Mutating a minibinder against a Phaeodactylibacter helix-turn-helix regulator

The surface this binder covers is mostly helical, a spread of hydrophobic side chains with charged residues among them. It belongs to a helix-turn-helix transcriptional regulator from Phaeodactylibacter sp., and the sequence used may be just one domain of that protein. The binder has 64 residues in three helices. Plausible as they may look, the structures and binding effects described here are all computed, and none is measured.

Target sequence: MAMYISKNINFLRKGLGFTQGDVAEKIGKTIATVSDYEKGRSLPPLDITVKLCNLFGVTLDELVSRDLAREGYSPQQPLPKEHTDKGNPELLNRLLVQKLEEVAEELKENYPEAYRKLKLEELIRKGK

Starting binder: SSSEEIVARALAEIVKGTGKGVSPSDAILLIDGIVRQIKKAKNPKIKEALVEVLREFIQKLFSN

Predicted starting complex, target first:
């Protein structure tokens, strides 16, 4: 299965001069796992995808939805150290609920069929 | 188009492979990505598939 994320991982790694071992160490996986990601044999779960974004200095949208090699993308610098969610858990959960409320409002206004199918109001109430 | 199908499938696979205990900041990033693709999708079947991906992810966040 040819996916942009697999191609981009290979492209960005080579462009930054990292070996598969370097990437494996940074994301807490094996060399074989990184090779599988690059070949499209498996896709990284969300937490690993974010670590790769931070390592390569790209956004999640850039890594997943764009063909960076075809665009001639040139990363400037790796992002700073990994951001952790180990601060105030109640604050972080409130930010997530606020995000879902924003999404619900946007979908209700612009995509009413999608909004009705999601039943976001019920899910958001449970997360408060 | 085949490009929006590829992206939708990648997002579906990421959600499927994502376990419990997703951090709120990671969740916000993925929700933004899925919503962006819903807005961009031209094919109604792809748009509907992306809505299902978003629903599945939100359900994982609340474990219901």
């Amino acid at each position: 299965m040819a996916m942009y994320i697999s191609k981009n991982i290979n492209f960005l790694r080579k462009g930054l001069g990292f070996t598969q071992g370097d990437v494996a160490e940074k994301i807490g996986k094996t060399i074989a796992t990184v090779s599988d990601y690059e070949k499209g044999r498996s896709l990284p779960p969300l937490d690993i995808t974010v670590k790769l974004c931070n390592l390569f200095g790209v956004t999640l949208d850039e890594l997943v939805s764009r063909d960076l090699a075809r665009e001639g993308y040139s990363p400037q610098q790796p992002l700073p150290k990994e951001h952790t969610d180990k601060g105030n858990p109640e604050l972080l959960n409130r930010l997530l609920v606020q995000k879902l409320e924003e999404v619900a409002e946007e979908l209700k206004e612009n995509y009413p069929e999608a909004y009705r199918k999601l039943k976001l109001e019920e899910l958001i109430r449970k997360g408060k | 188009s085949s490009s929006e199908e590829i992206v939708a499938r990648a997002l579906a696979e990421i959600v499927k492979g994502t376990g419990k205990g997703v951090s709120p900041s990671d969740a916000i990033l993925l929700i933004d990505g899925i919503v962006r693709q819903i807005k961009k999708a031209k094919n109604p079947k792809i748009k509907e598939a992306l809505v299902e991906v978003l629903r599945e992810f939100i359900q994982k966040l609340f474990s219901n």

At the outset, the binder's first helix lies against the target's N-terminal residues and its L43, L46 and V64. The second reaches from the target's L92 to E106 and also meets L46 and D61, while the third covers the target's C-terminal region. Each mutant is made from the current lead, initially the starting binder, and compared with it.

1. The R36→K mutant's predicted affinity for the target increases. In the binder's second helix, lysine rests against the target's D61 and forms a salt bridge with it, just as arginine does. The binder's P24 also gains contact with the target's L96. The charge pairing is the same, so the contacts offer little explanation for the gain. This mutant becomes the current lead.

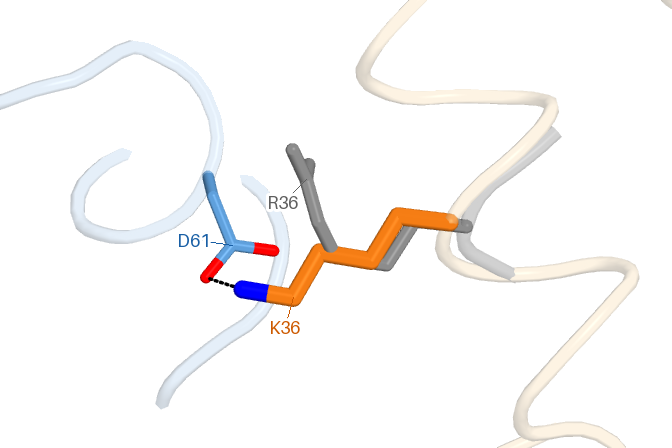
R36→K beside the target's D61, with the old side chain in gray, the new one in orange and target residues in blue. Dashes in these pictures mark polar contacts in a single prediction; only those that persist from model to model count as bonds in the text.

2. Where P24→A and I28→L are made together, the binder's computed affinity slips. Both sit early in the second helix. Proline touches the target's L92 and L96, whereas alanine reaches only L92. Leucine keeps isoleucine's contacts with the target's L96 and K99 but misses L95, and the binder's A27 also loses L96. Thinner coverage of this leucine patch probably accounts for the decline, though neither mutation can be singled out. Both are dropped.

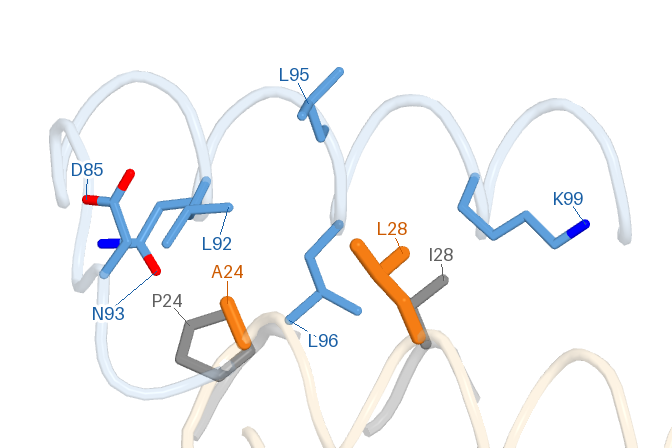
P24→A and I28→L with the target's L92, L95, L96 and K99.

3. In models of the complex, the mutant carrying T18→E and L54→T binds far less favorably than the current lead. It cannot be placed on the target reliably, so its contacts are unknown. In the lead, loop residue T18 touches the target's L46 and hydrogen-bonds to its backbone, while L54 in the third helix meets the target's L118. A charge in the first spot or a small polar residue in the second could spoil those fits. Neither is kept.

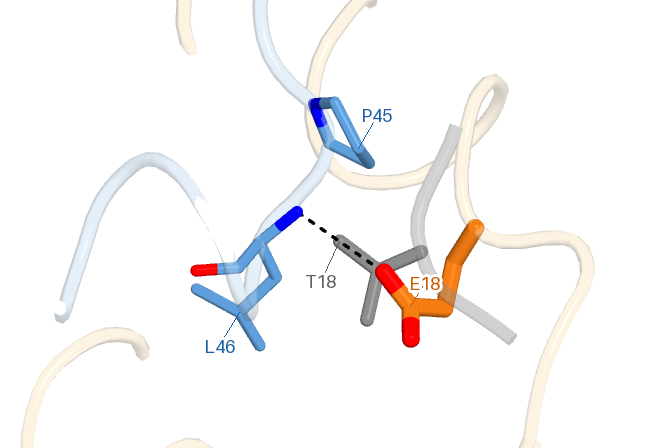
T18→E near the target's P45 and L46.

4. When it comes to V7→A with L61→Y, predicted binding gets much worse. In the first helix, valine touches the target's Y4 and S65, while alanine trades Y4 for V64. Tyrosine, in the third helix, still meets the target's L96, but the binder's P24 loses that leucine and its I14 loses the target's V64. New contacts, including a salt bridge from the binder's K40 to the target's D61, do not appear to compensate. Either mutation could be responsible, and the lead stands.

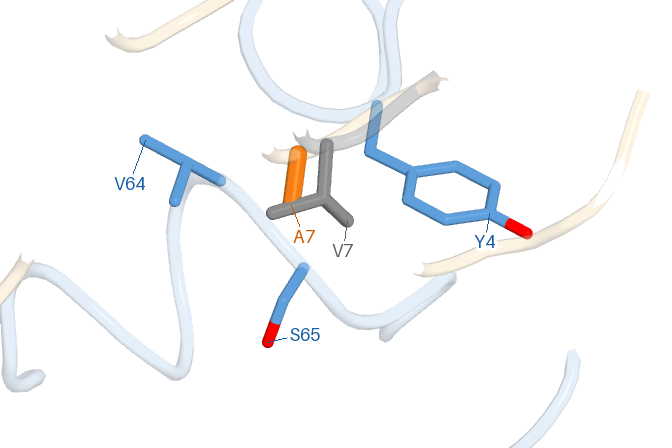
V7→A with the target's Y4, V64 and S65.

5. The mutant combining S23→H, F57→Y and F62→E is predicted to bind the target far worse, and its position in the complex is uncertain. In the lead, the binder's loop residue S23 hydrogen-bonds to the target's D85. From the third helix, F57 touches the target's L46, and F62 lies against its L100, L123, I124 and G127. Putting a carboxylate in that greasy pocket is a likely liability, but the other mutations may contribute. All are discarded.

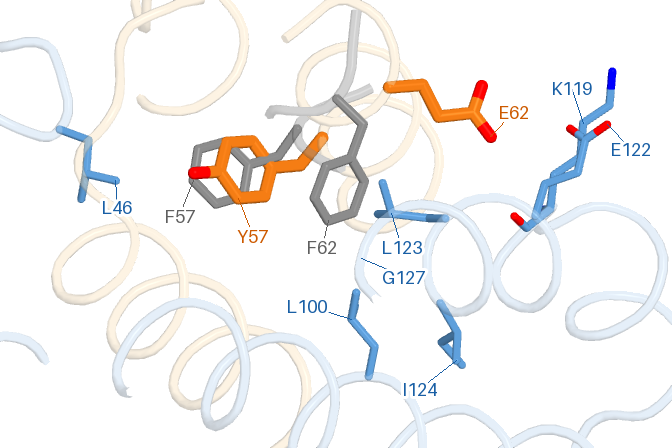
F57→Y and F62→E with target residues including L46, L100, L123 and I124.

6. After P24→E and Q37→F, expected affinity is sharply reduced, and no dependable arrangement of the complex emerges. In the lead's second helix, P24 sits against the target's L92 and L96, and Q37 hydrogen-bonds to its D61. The mutant offers a charge to the leucines and a nonpolar ring to the aspartate, so either mismatch could be to blame. The lead is unchanged.

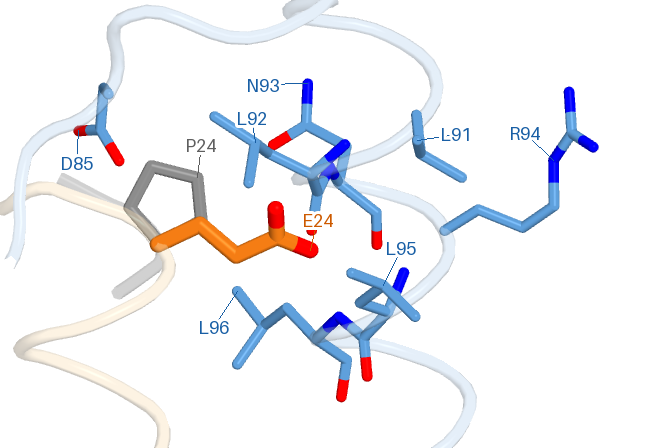
P24→E near the target's L92, L95 and L96, with the mutant laid onto the earlier design's pose.

7. The G17→F mutant's computed affinity decreases steeply. Glycine, at the end of the first helix, only grazes the target's P45, and the large ring adds no more than a brush with L43. Farther away, the binder's P24 loses the target's L96, and its F62 loses L123. Glycine can adopt backbone angles that suit a helix end, so replacing it may disturb how the binder sits. G17 stays.

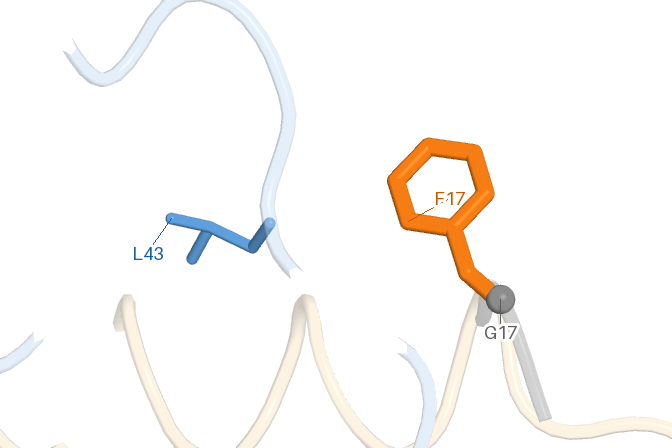
G17→F beside the target's L43.

8. With Q37→M alone, modelled affinity falls a long way, and the binder's placement is again in doubt. Methionine is close to glutamine in size but lacks the amide that hydrogen-bonds to the target's D61. Together with the earlier phenylalanine mutant, this suggests that the position needs a polar group more than hydrophobic bulk. Q37 is retained.

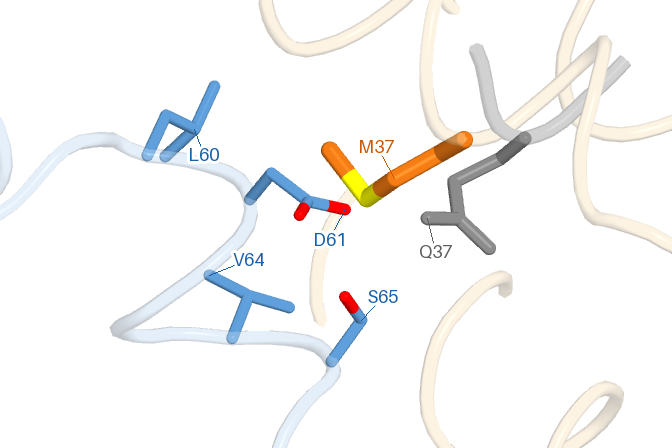
Q37→M with the target's L60, D61, V64 and S65.

9. In the calculations, the mutant with S3→M and D32→W binds much less favorably than the current lead and finds no trustworthy position on the target. The lead's S3, at the start of the first helix, touches the target's Y4, and its D32, in the second, forms a salt bridge with the target's K99. Tryptophan cannot supply that charge and needs far more room. This is a plausible cause, although methionine's share is unknown. Both are set aside.

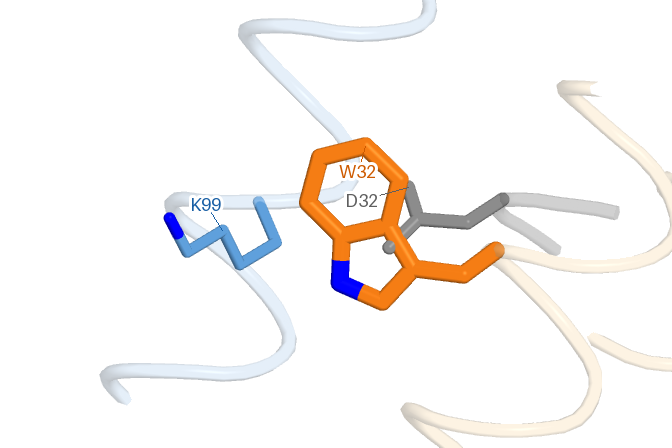
D32→W beside the target's K99.

10. As for V35→M with V51→F, predicted binding gets better. Valine at 35, in the second helix, touches only the target's V103, whereas methionine extends to E106 and L107 as well. In the third helix, the change at 51 keeps the target's A114 and exchanges L118 for L107 and Y111. The binder's I38 also gains Y111, while its R9 loses the target's M1. The larger side chains seem to fill space around L107 that the valines leave open. They enter the lead as a pair, with the credit undivided.

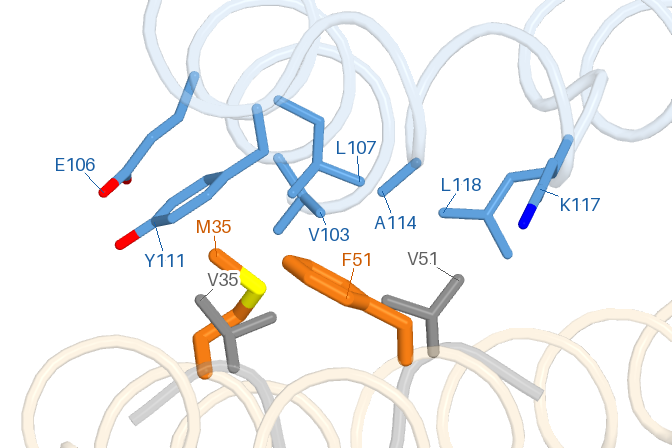
V35→M and V51→F with the target's V103, E106, L107, Y111, A114 and L118.

11. The I58→L mutant is expected to bind the target about as well as the current lead. Isoleucine in the third helix nestles against the target's L100, L120 and L123, which leucine meets only lightly. The binder's I31 also loses the target's L100, and its E13 loses M3. The pocket apparently tolerates either hydrophobic shape despite the looser contact. With nothing gained, I58 stays.

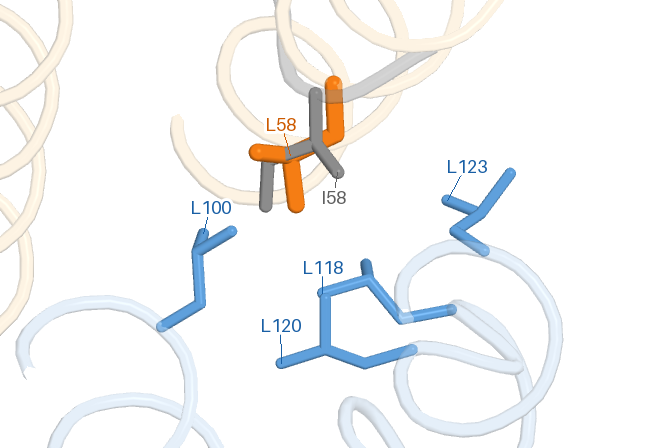
I58→L among the target's L100, L118, L120 and L123.

12. Predicted affinity after I6→E is essentially unchanged. Isoleucine in the first helix lies against the target's M1, M3 and Y4, while glutamate merely skims A2, M3 and Y4. The binder's E13 again loses the target's M3. Contacts from position 6 seem to count for little, perhaps because this edge is exposed enough to keep a charge in water. The lead keeps I6.

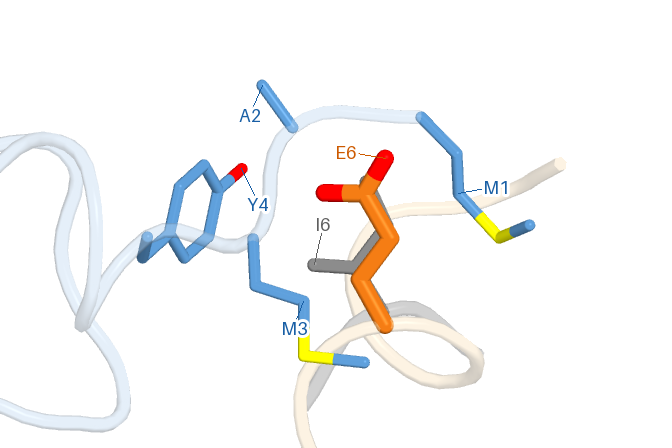
I6→E with the target's M1, A2, M3 and Y4.

13. The A10→K mutant's modelled affinity drops sharply. Alanine, midway along the first helix, sits just within reach of the target's M3, I5, L43 and V64, while lysine makes no lasting contact. The binder's S3 and V7 lose the target's Y4, and its I6 loses M1. A long, charged side chain probably fits poorly in this nonpolar hollow and displaces the start of the helix. A10 is kept.

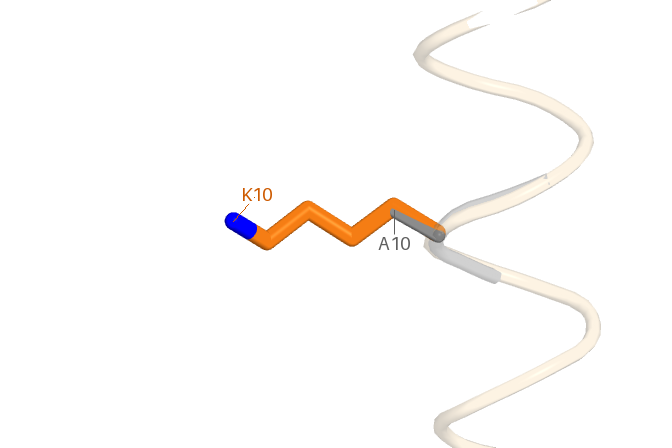
A10→K, with the old binder laid onto the new pose and no target residue close enough to be drawn.

14. Where K39→R and K47→R are made, computed affinity climbs. Position 39, in the second helix, keeps its salt bridge with the target's E106, and position 47, in the third, stays against the target's Y111. The binder's E13 loses the target's M3. Arginine's flat guanidinium group can pair well with carboxylates and aromatic rings, but the contacts themselves do not explain the gain or show which mutation matters. Both join the lead.

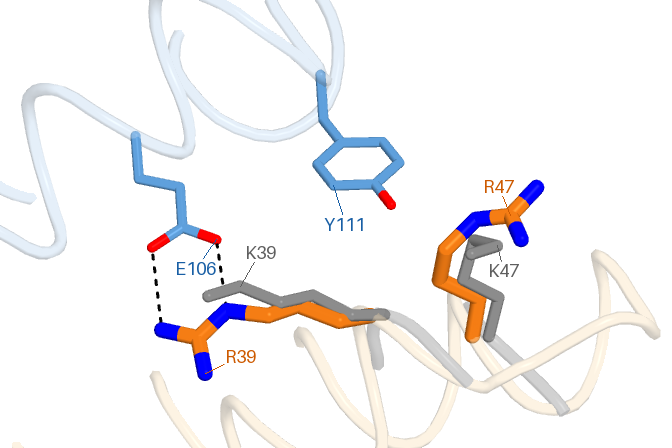
K39→R and K47→R with the target's E106 and Y111.

15. In the modelled complex, the mutant with V7→I, L30→F and G33→V binds more favorably than the current lead. Isoleucine retains valine's contacts with the target's Y4 and S65. In the second helix, phenylalanine keeps the target's L46 and adds L60, and valine reaches L60 and D61, where glycine has no stable contact. The binder's I14 shifts from the target's V64 to L43, and its L29 loses V50. Covering L60 is a plausible source of the gain, though no mutation is tested alone. All three are carried forward.

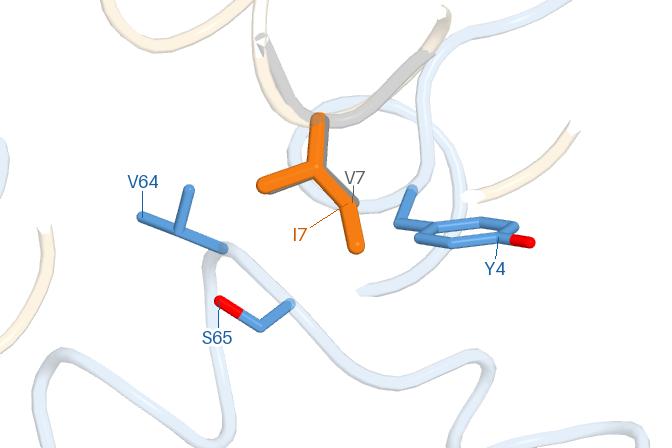
V7→I with the target's Y4, V64 and S65.

16. Turning to S3→F, A10→L and T18→Y, predicted binding gets far worse. Phenylalanine adds the target's S65 to the Y4 contact, and leucine swaps the target's M3 for I5, L43 and V64. Tyrosine, however, loses threonine's contact and backbone hydrogen bond with the target's L46. The binder's V22 gains L46, but its D26 loses it, and its I6 and I7 lose the target's M3 and Y4 respectively. Crowding at 10 or the missing hydrogen bond would each fit earlier mutants, so the cause is unresolved. None is adopted.

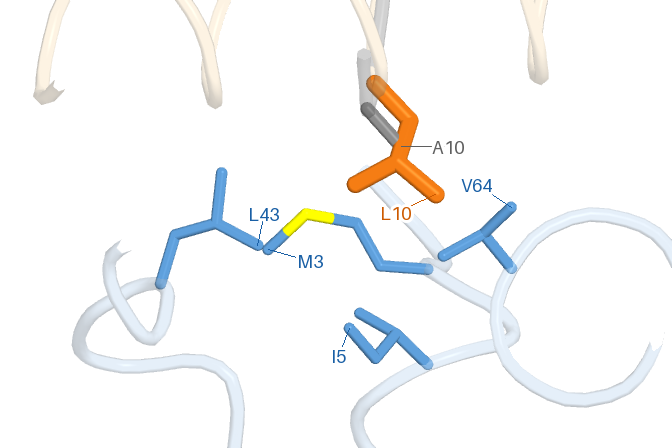
A10→L with the target's M3, I5, L43 and V64.

17. The mutant with D26→E and F30→V is predicted to bind the target far worse. Both second-helix positions still touch the target's L46, but glutamate loses V50 and valine falls short of L60. The binder's T18 also loses its hydrogen bond to the L46 backbone. New contacts from the binder's V22 to the target's L46, and from its R55 to the target's L118 backbone, do not seem to make up for this. The pair probably loosens the fit around L46, and neither is kept.

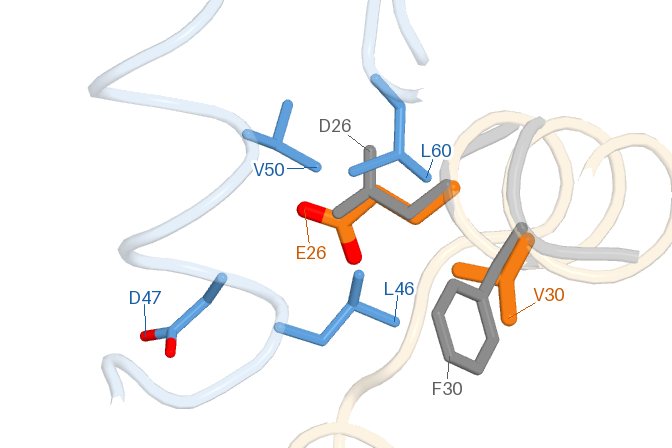
D26→E and F30→V with the target's L46, D47, V50 and L60.

The best design overall is mutant 15, which carries V7→I, L30→F, G33→V, V35→M, R36→K, K39→R, K47→R and V51→F. It is predicted to bind far better than the starting binder, and its interface is modelled with confidence.

Final binder: SSSEEIIARALAEIVKGTGKGVSPSDAILFIDVIMKQIRKAKNPKIREALFEVLREFIQKLFSN

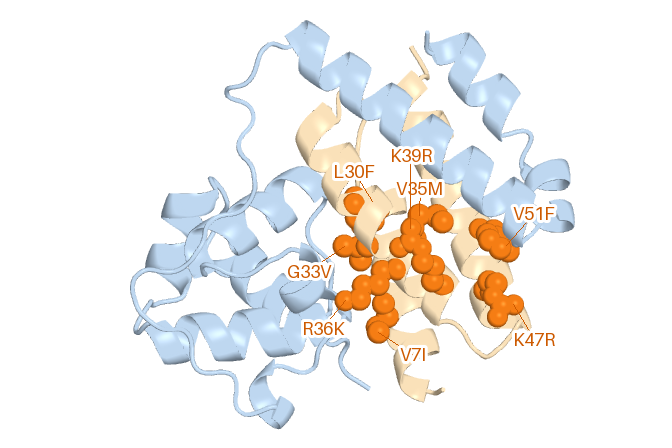
The whole final complex, with the target in pale blue, the binder in pale orange and side chains that differ from the start as orange spheres.

The predictions favor a binder that covers the target's hydrophobic patches closely. That means F30 and V33 over the target's L60, M35 and F51 around its L107, P24 and I28 along its L92 to L96 stretch, and nonpolar residues at 58 and 62 against its L100. Most of these preferences come from combined mutations, so individual contributions remain uncertain.

Among polar contacts, the models favor K36 opposite the target's D61, R39 opposite E106, D32 opposite K99 and R47 beside Y111. They also favor keeping the binder's hydrogen bonds, from T18 to the target's L46 backbone, from S23 to its D85, and from Q37 to its D61 or, in the final design, S65. Position 6 tolerates glutamate and position 58 tolerates leucine. The clearest things to avoid are a long, charged residue at 10, a bulky ring in place of G17 and a nonpolar replacement for Q37, with charges facing the target's leucine patches also suspect.